Interviewer: The site on this target, a UPF0033 domain-containing protein from Methanosarcinales, mixes exposed aromatic and aliphatic side chains with charged ones. How can an antibody Fv cover the greasy parts while satisfying the polar groups beside them?

The target is: MIEVFGDTLKYHKRPLYFIMECLDARGLTCPIPLFYVKQRIEGMESGSLLEVFADDEKAKKTIPRWCGMHSHEVLEIVELGECFKILIRKS

The starting Fv is: VH: QVQLQESGAEVMKPGASVKISCKATGYTITDDVLEWMKQRPGGGLEYIGEIDPKKGKIYYNEKFKGKATFTADTSSNTAYMQLSSLTSEDSAVYYCARVQRSNRYWGQGTTLTVSS VL: DIELTQSPATLSVTPGDSVSLSCRASQSVSHYLHWYQQKSHEPPRLLIKYASTRESGIPSRFSGSGSGTDFTLSINSVETEDFGMYFCGQLQERPVTFGGGTKLEIK

Backbone model:
């Protein structure tokens, strides 16, 4: 099983039940970050949010493009220094 | 069929302690996080904290540390909140709520009146 | 703690009017802001999650907008069943906090 790496609590202080709404794709290169985004979104409820952490600059373009093609909303992209965060709302 | 049934209304004297129960039916309490909330008359909601009975994790809002204590009894499928050293400021309606994917399913509320 | 300020405190309207309720956060909560309706002697009911996503079963006359620190709940053509209290709540960081509420009442 390939799962989220690292503890995403370092980036937010949300309630206990939000831990499964984060995807850590740092250290992964295209197309792997997008593959995991697709897989995670498939299991989510409509209107739910997913935070994706990544550091492959190609993913900064491919993930939003894929989201647009499937009517998922990219709410923000935030630079975090050595990585970035993409916030996605599932359609 | 999911229901959270809270214990009945309580009238208490200052300095006492009370234990409010929240019995779940239609699901197992270890499946989801349970939250506790306070609402005073005419006031807004206050978050007391939450318990994850499966992982044994508890979070208390700093305002309620030392005031509230959460426990869960999986054999009776019931969560508990104890409030200690009661004062009139503790008079409120207390809710337990099941959290499933950011959705909340609320108990009916327990009215606590603390009077001398 | 993140403070949520709701305005106005009371909003008196006639059925059929359209209204907007404001919620302002003391610091950014991103999109982690929910709206609730509460009627007398009932627990709160979730209306809008994540700033703008309508909860299942909520009429389309309810909509939410905003992000960061400024949020709005809009009710297009208020119906008699809509009167009651409205709260915003943020889940960006613990402790979860709520606004003081806006009472929507019949004029």
């Amino acid at each position: 099983m390939i799962e989220v790496f690292g503890d995403t609590l370092k980036y937010h202080k949300r309630p206990l039940y939000f831990i499964m709404e984060c995807l850590d794709a740092r250290g992964l290169t295209c197309p792997i970050p997008l593959f995991y985004v697709k897989q995670r979104i498939e299991g989510m409820e409509s209107g739910s949010l997913l935070e994706v952490f990544a550091d492959d600059e190609k993913a900064k373009k491919t993930i939003p493009r894929w989201c647009g093609m499937h009517s998922h909303e990219v709410l923000e992209i935030v630079e975090l220094g050595e990585c970035f965060k993409i916030l996605i709302r599932k359609s | 069929q999911v229901q959270l049934q809270e214990s009945g209304a309580e009238v208490m004297k200052p300095g006492a302690s009370v234990k409010i129960s929240c019995k779940a039916t239609g699901y197992t309490i270890t499946d989801d996080v349970l939250e506790w909330m306070k609402q005073r008359p005419g006031g807004g909601l206050e978050y007391i904290g939450e318990i994850d009975p499966k992982k044994g994790k508890i979070y208390y809002n700093e305002k309620f540390k030392g005031k509230a204590t959460f426990t869960a009894d999986t054999s009776s499928n019931t969560a508990y909140m104890q409030l200690s050293s009661l004062t009139s400021e503790d008079s409120a309606v207390y809710y337990c709520a099941r959290v499933q994917r950011s959705n909340r399913y609320w108990g009916q509320g327990t009215t606590l009146t603390v009077s001398s | 703690d993140i403070e949520l300020t709701q305005s106005p405190a009371t909003l008196s309207v006639t059925p059929g009017d359209s209204v907007s309720l404001s919620c302002r956060a003391s610091q950014s909560v991103s999109h982690y802001l929910h709206w609730y309706q509460q009627k007398s002697h009932e627990p709160p009911r979730l209306l809008i999650k994540y700033a703008s996503t309508r909860e299942s079963g909520i009429p389309s006359r309810f909509s939410g907008s905003g992000s960061g620190t400024d949020f709005t709940l809009s009710i297009n053509s208020v119906e008699t069943e809509d009167f009651g209290m409205y709260f915003c709540g943020q889940l960006q960081e613990r402790p979860v906090t709520f606004g003081g509420g806006t009472k929507l009442e019949i004029k």

Designer: Its heavy chain meets a target helix around Leu16 and Tyr17, while its light chain reaches from the preceding loop to the strands carrying Leu49 and Arg89. Numbering is sequential along each chain. All structures and binding effects here are computed, not measured.

Interviewer: Each step is compared with the baseline, the best design so far. Does heavy Val99 to Met make the association less stable?

Designer: No, predicted stability is about the same, so the baseline stays. Both side chains rest against target Tyr17, though heavy Arg104 loses its hydrogen bond to that residue. The extra length seems to buy nothing.

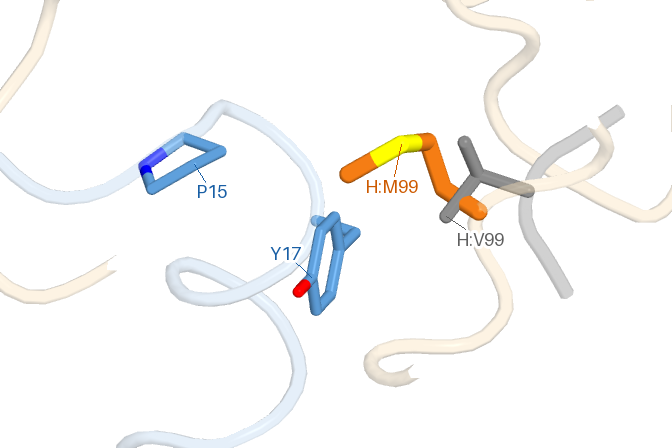
Heavy Val99 to Met near target Pro15 and Tyr17, with the old side chain gray, the new one orange and target residues blue. In every panel, a dashed line is a polar contact in that particular model; the text counts only contacts that most of the models share.

Interviewer: With light Tyr32 to Ser, would the complex be more or less stable?

Designer: Far less stable, by prediction, with no reliable binding arrangement. The tyrosine lies against target Arg14, Phe18 and Leu49, and serine is probably too small to fill that space.

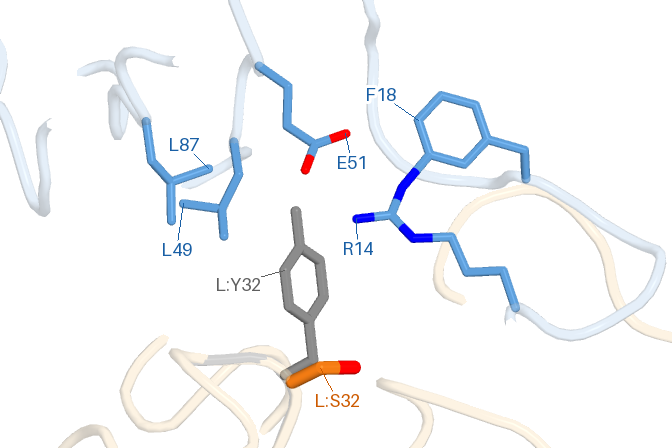
Light Tyr32 to Ser near target Arg14, Phe18 and Leu49.

Interviewer: Do heavy Arg104 to Glu, light Tyr32 to Trp and light Leu91 to Pro together favour binding or disfavour it?

Designer: They strongly disfavour it in the model, leaving the Fv's placement uncertain. They disturb the arginine's hydrogen bond to target Tyr17 and both light residues' packing around target Phe18, so blame cannot be assigned.

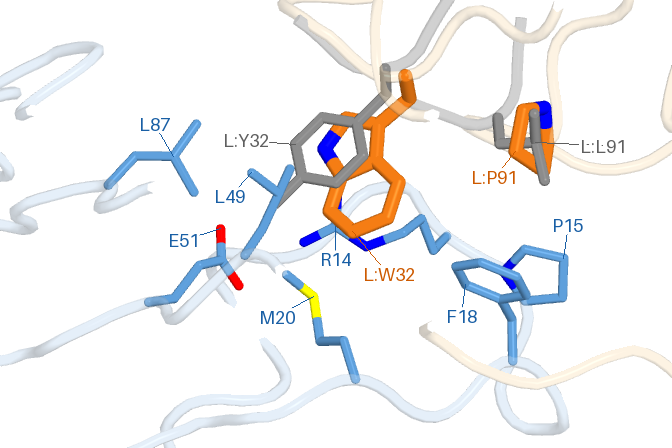
Light Tyr32 to Trp and Leu91 to Pro near target Arg14, Phe18 and Leu49.

Interviewer: Tell me whether light Leu91 to Asn gains or loses affinity.

Designer: It gains predicted affinity and becomes the baseline. Leucine leans on target Tyr17 and Phe18, whereas asparagine hydrogen-bonds to Tyr17. An amide plausibly suits that ring's polar hydroxyl better. Heavy Lys57 also comes to rest on target Leu16.

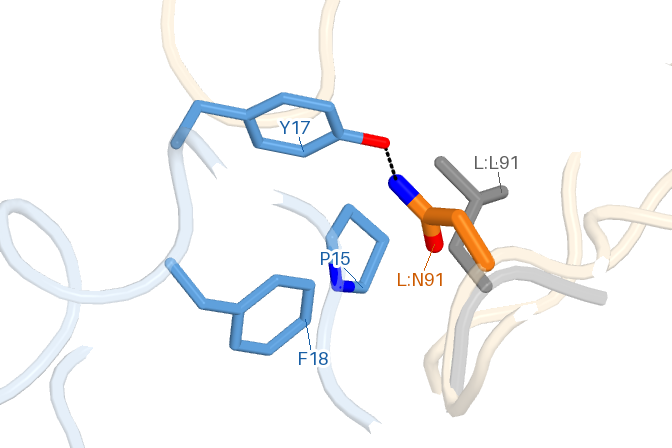
Light Leu91 to Asn near target Tyr17 and Phe18.

Interviewer: Do heavy Tyr59 to Pro, light Tyr32 to Phe and light Glu93 to Leu make the association less stable?

Designer: Yes, much less stable in the prediction, and the Fv shifts. Light Phe32 still meets target Leu49 but lacks the hydroxyl that bonds to target Glu51 in the baseline. The other replacements make no lasting contact, and heavy Val33 and Glu50 lose interactions with the target helix. Any of the three could be responsible.

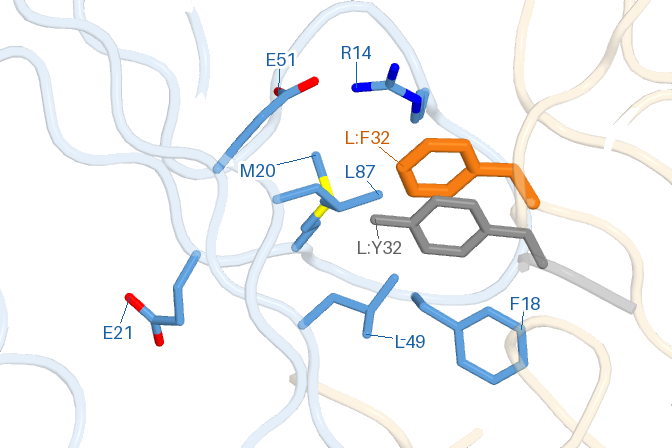
Light Tyr32 to Phe near target Met20, Leu49, Glu51 and Leu87.

Interviewer: With heavy Val33 to Phe, heavy Arg101 to Met and light Tyr32 to Lys, would the complex be more or less stable?

Designer: Far less stable, as computed, with no dependable arrangement. Phenylalanine may crowd target Leu16 and Tyr17, methionine cannot reproduce arginine's hydrogen bond to the target Met20 backbone, and lysine puts charge beside target Phe18 and Leu49. These possibilities cannot be separated.

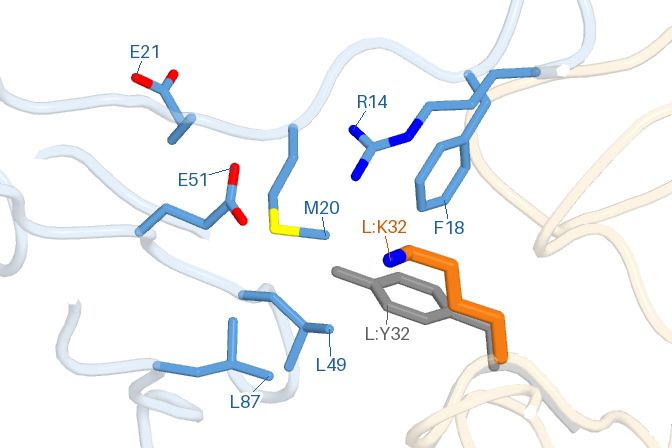
Light Tyr32 to Lys near target Phe18, Leu49 and Glu51.

Interviewer: Does light Tyr50 to Pro favour binding or disfavour it?

Designer: It disfavours predicted binding. Tyrosine covers target Ser48 and Leu49, while proline only grazes target Gly47 and Leu49. The backbone hydrogen bond to target Arg89 passes to light Ala51, and light Ser52 loses its own bond there. Lost coverage and a rearranged loop probably both matter.

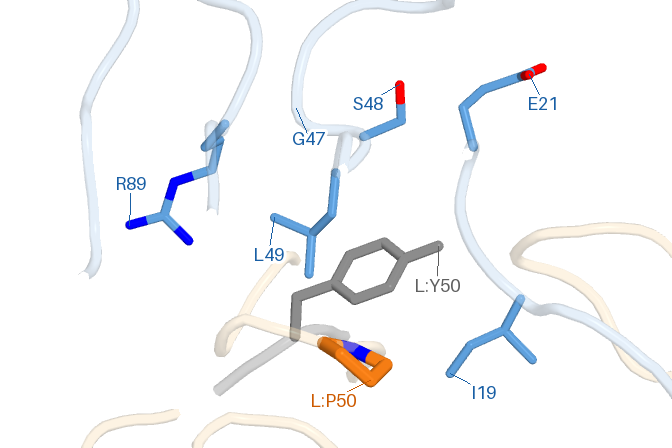
Light Tyr50 to Pro near target Gly47, Ser48, Leu49 and Arg89.

Interviewer: Does the variant with heavy Tyr59 to Phe, heavy Arg101 to Ile and light Ser52 to Thr gain or lose affinity?

Designer: It loses much of its predicted affinity. Isoleucine touches target Met20 but gives up arginine's bond to that backbone and its contact with target Glu21. Threonine still bonds to target Arg89, and heavy position 59 sheds only a faint contact. These changes hardly explain so large a loss.

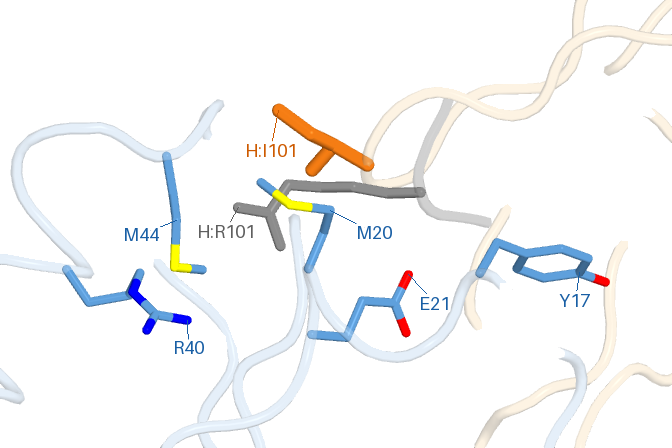
Heavy Arg101 to Ile near target Met20 and Glu21.

Interviewer: Do light Tyr32 to Asn, Tyr50 to Phe and Ser52 to His make the association less stable?

Designer: Yes, far less stable in the model, which finds no convincing fit. Both tyrosines flanking target Leu49 change, along with a hydrogen-bond partner of target Arg89, so no single cause stands out.

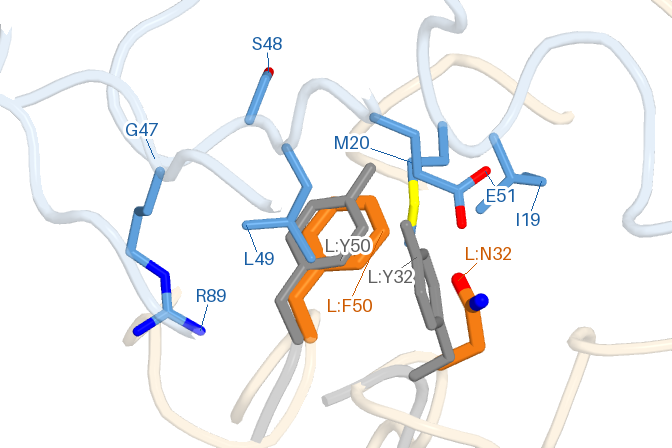
Light Tyr50 to Phe and Tyr32 to Asn near target Leu49, Glu51 and Arg89.

Interviewer: With heavy Ile51 to Leu, heavy Asp52 to Tyr and light Tyr50 to Ile, would the complex be more or less stable?

Designer: Much less stable, by prediction, with the placement unresolved. The original heavy residues only brush target Leu16. Losing the ring over target Ser48 and Leu49 may matter, but so might the new heavy-chain bulk.

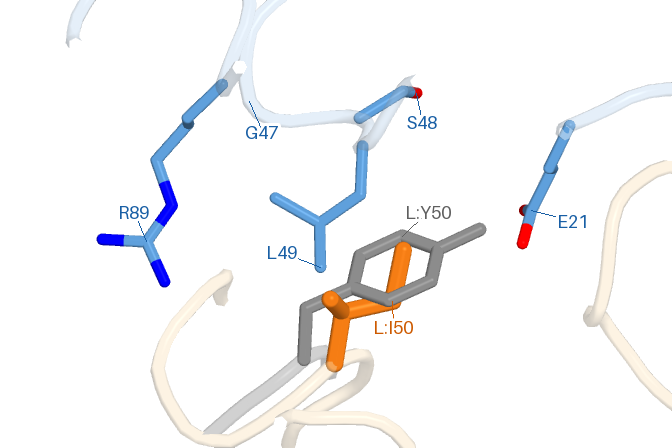
Light Tyr50 to Ile near target Ser48, Leu49 and Arg89.

Interviewer: Does light Thr53 to Val favour binding or disfavour it?

Designer: It strongly disfavours computed binding, and no trustworthy arrangement emerges. Threonine hydrogen-bonds to target Arg89 and the target Gly47 backbone. Valine has nearly the same shape but no hydroxyl, which suggests those bonds are what counts.

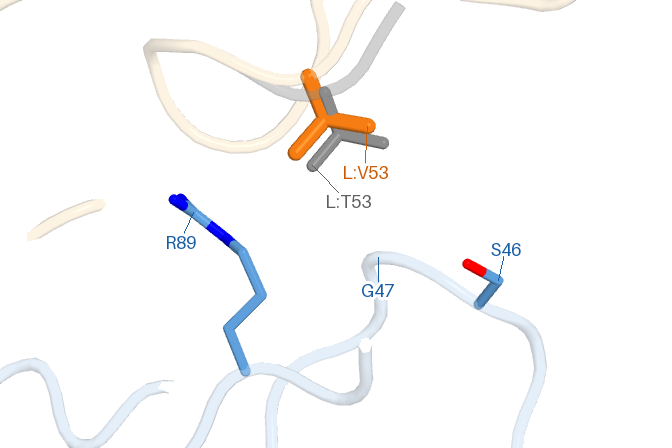
Light Thr53 to Val near target Gly47 and Arg89.

Interviewer: Tell me whether light Gln92 to Tyr gains or loses affinity.

Designer: It gains predicted affinity and is carried forward. The backbone hydrogen bond to target Arg14 remains, and the ring now lies against that arginine, a pairing that suits aromatic faces. This probably outweighs light Tyr32 losing touch with target Phe18.

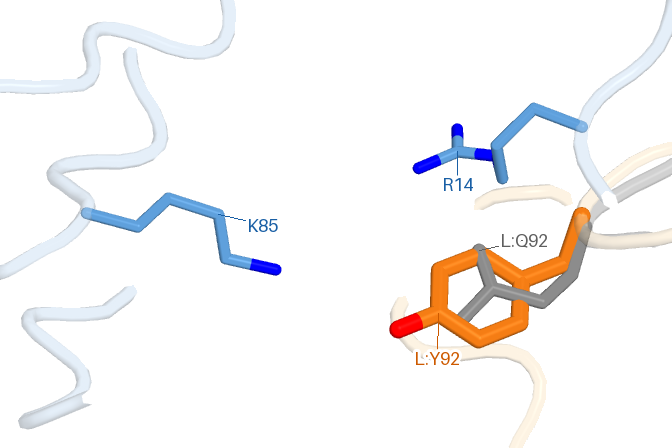
Light Gln92 to Tyr near target Arg14 and Lys85.

Interviewer: Do heavy Gln100 to His, light Ser52 to Glu and light Arg94 to Ile make the association less stable?

Designer: No, it is predicted to become more stable, and all three join the baseline. Glutamate turns a hydrogen bond with target Arg89 into a salt bridge, though it sits near the like-charged target Glu73. Isoleucine drops arginine's bonds to the target His12 and Arg14 backbone, but keeps the main-chain bond to target Lys13 and the packing along target Lys13 to Pro15. It also removes positive charge beside a basic loop. Neither residue at heavy position 100 holds a steady contact. Elsewhere, heavy Glu50 reaches target Tyr17 and heavy Arg101 lets go of target Met20. The credit belongs to the set.

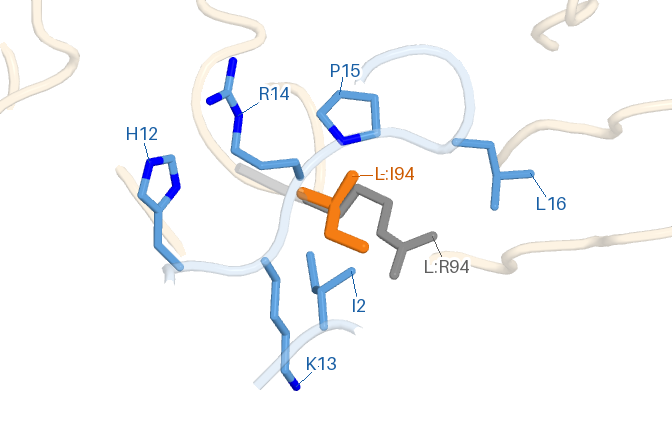
Light Arg94 to Ile near target His12, Lys13, Arg14 and Pro15.

Interviewer: With light His31 to Trp, would the complex be more or less stable?

Designer: Less stable, as modelled. Tryptophan extends histidine's contact with target Leu75 to target Glu76 and Leu87, and light Tyr50 gains a bond to target Glu21. However, light Ser30 loses its hydrogen bond to target Glu76, so the larger ring may displace a useful polar contact.

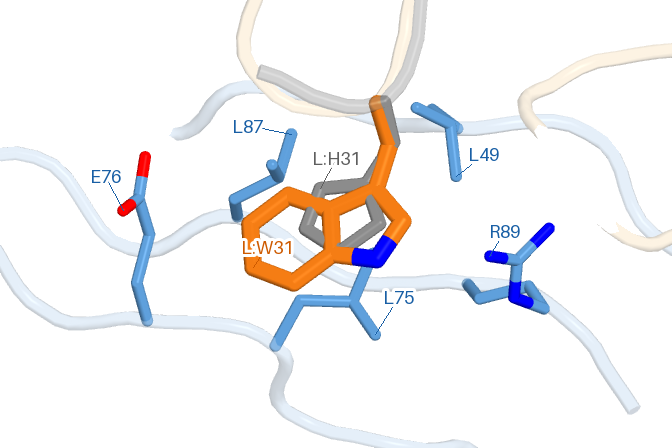
Light His31 to Trp near target Leu75, Glu76 and Leu87.

Interviewer: Does light Ile94 to Gly favour binding or disfavour it?

Designer: It strongly disfavours predicted binding. The main-chain bond to target Lys13 survives, but the packing along that loop disappears. The Fv shifts, losing contacts with target Leu16 and Tyr17, including light Asn91's hydrogen bond. A substantial side chain, arginine or isoleucine, seems to brace the interface.

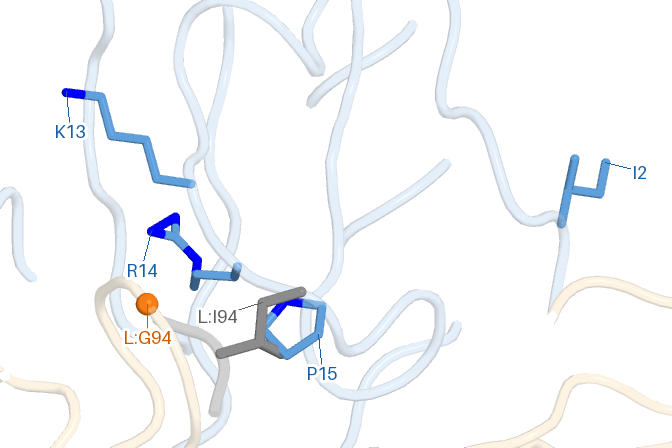
Light Ile94 to Gly near target Lys13, Arg14 and Pro15.

Interviewer: Does heavy Arg101 to Met alone gain or lose affinity?

Designer: It loses predicted affinity. Methionine reaches target Met44, while arginine has no steady contact in this baseline. Yet light Ser30 loses its bond to target Glu76, and light Tyr32 leaves target Leu87. The cost may be indirect, since the local contacts do not explain it.

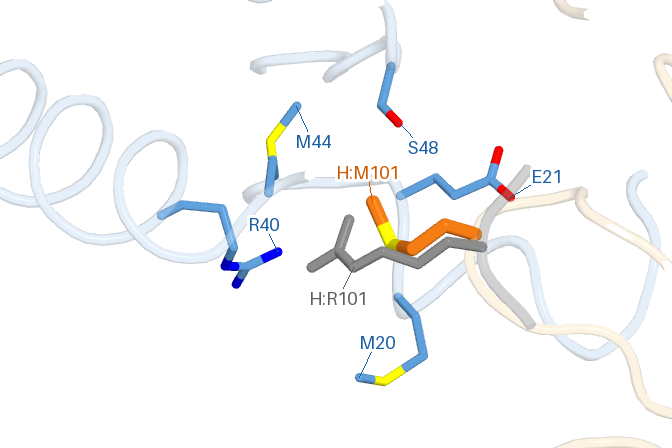
Heavy Arg101 to Met near target Met20, Glu21 and Met44.

Interviewer: Does light Glu93 to Asp make the association less stable?

Designer: Yes, far less stable by prediction, so the baseline stays. Glutamate only skims target His12 and Lys13, whereas the shorter aspartate sits against target His12, and light Tyr50 gains a bond to target Glu21. These contacts do not account for the drop.

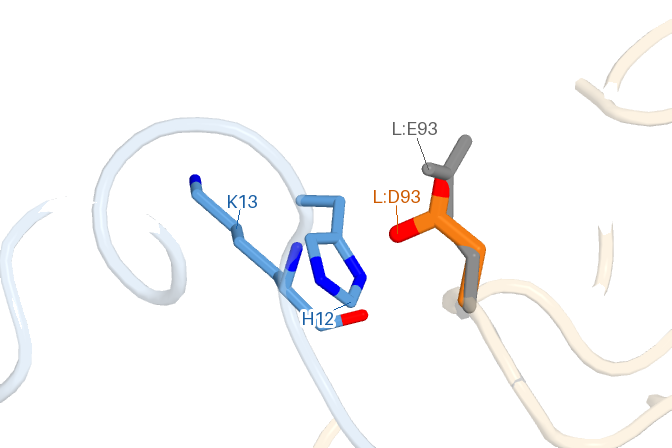
Light Glu93 to Asp near target His12 and Lys13.

Interviewer: Which design is best overall?

Designer: The one carrying heavy Gln100 to His and light Ser52 to Glu, Leu91 to Asn, Gln92 to Tyr and Arg94 to Ile. It is predicted to bind far better than the start, with a confidently modelled interface.

Its sequence is: VH: QVQLQESGAEVMKPGASVKISCKATGYTITDDVLEWMKQRPGGGLEYIGEIDPKKGKIYYNEKFKGKATFTADTSSNTAYMQLSSLTSEDSAVYYCARVHRSNRYWGQGTTLTVSS VL: DIELTQSPATLSVTPGDSVSLSCRASQSVSHYLHWYQQKSHEPPRLLIKYAETRESGIPSRFSGSGSGTDFTLSINSVETEDFGMYFCGQNYEIPVTFGGGTKLEIK

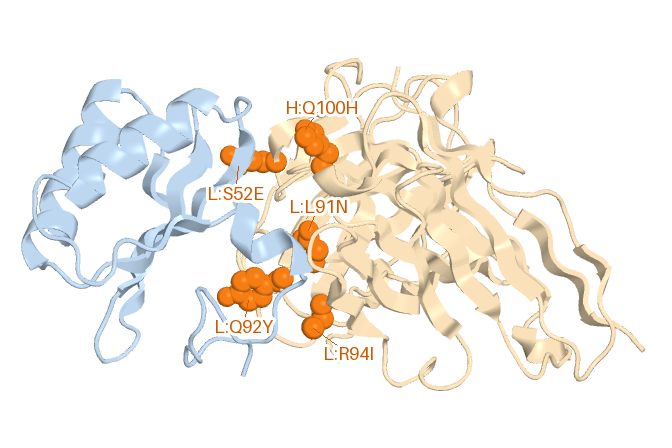
The whole final complex, with the target pale blue, the binder pale orange and side chains that differ from the start as orange spheres.

Interviewer: What does this target want from a binder?

Designer: The predictions favour tyrosines at light 32 and 50 around target Leu49, and a hydroxyl at light 53 for target Gly47 and Arg89. Light Glu52 complements that arginine, although its benefit is never isolated. The target's basic loop suits an aromatic ring at light 92 and a side chain that packs at light 94. Target Tyr17 suits an amide at light 91, with heavy Val33, Glu50 and Val99 covering the helix.

They argue against stripping the rings from light 32 or 50, the hydroxyl from light 53 or the side chain from light 94. They also disfavour tryptophan at light 31, aspartate at light 93 and methionine at heavy 101, where added contact comes with weaker predicted binding.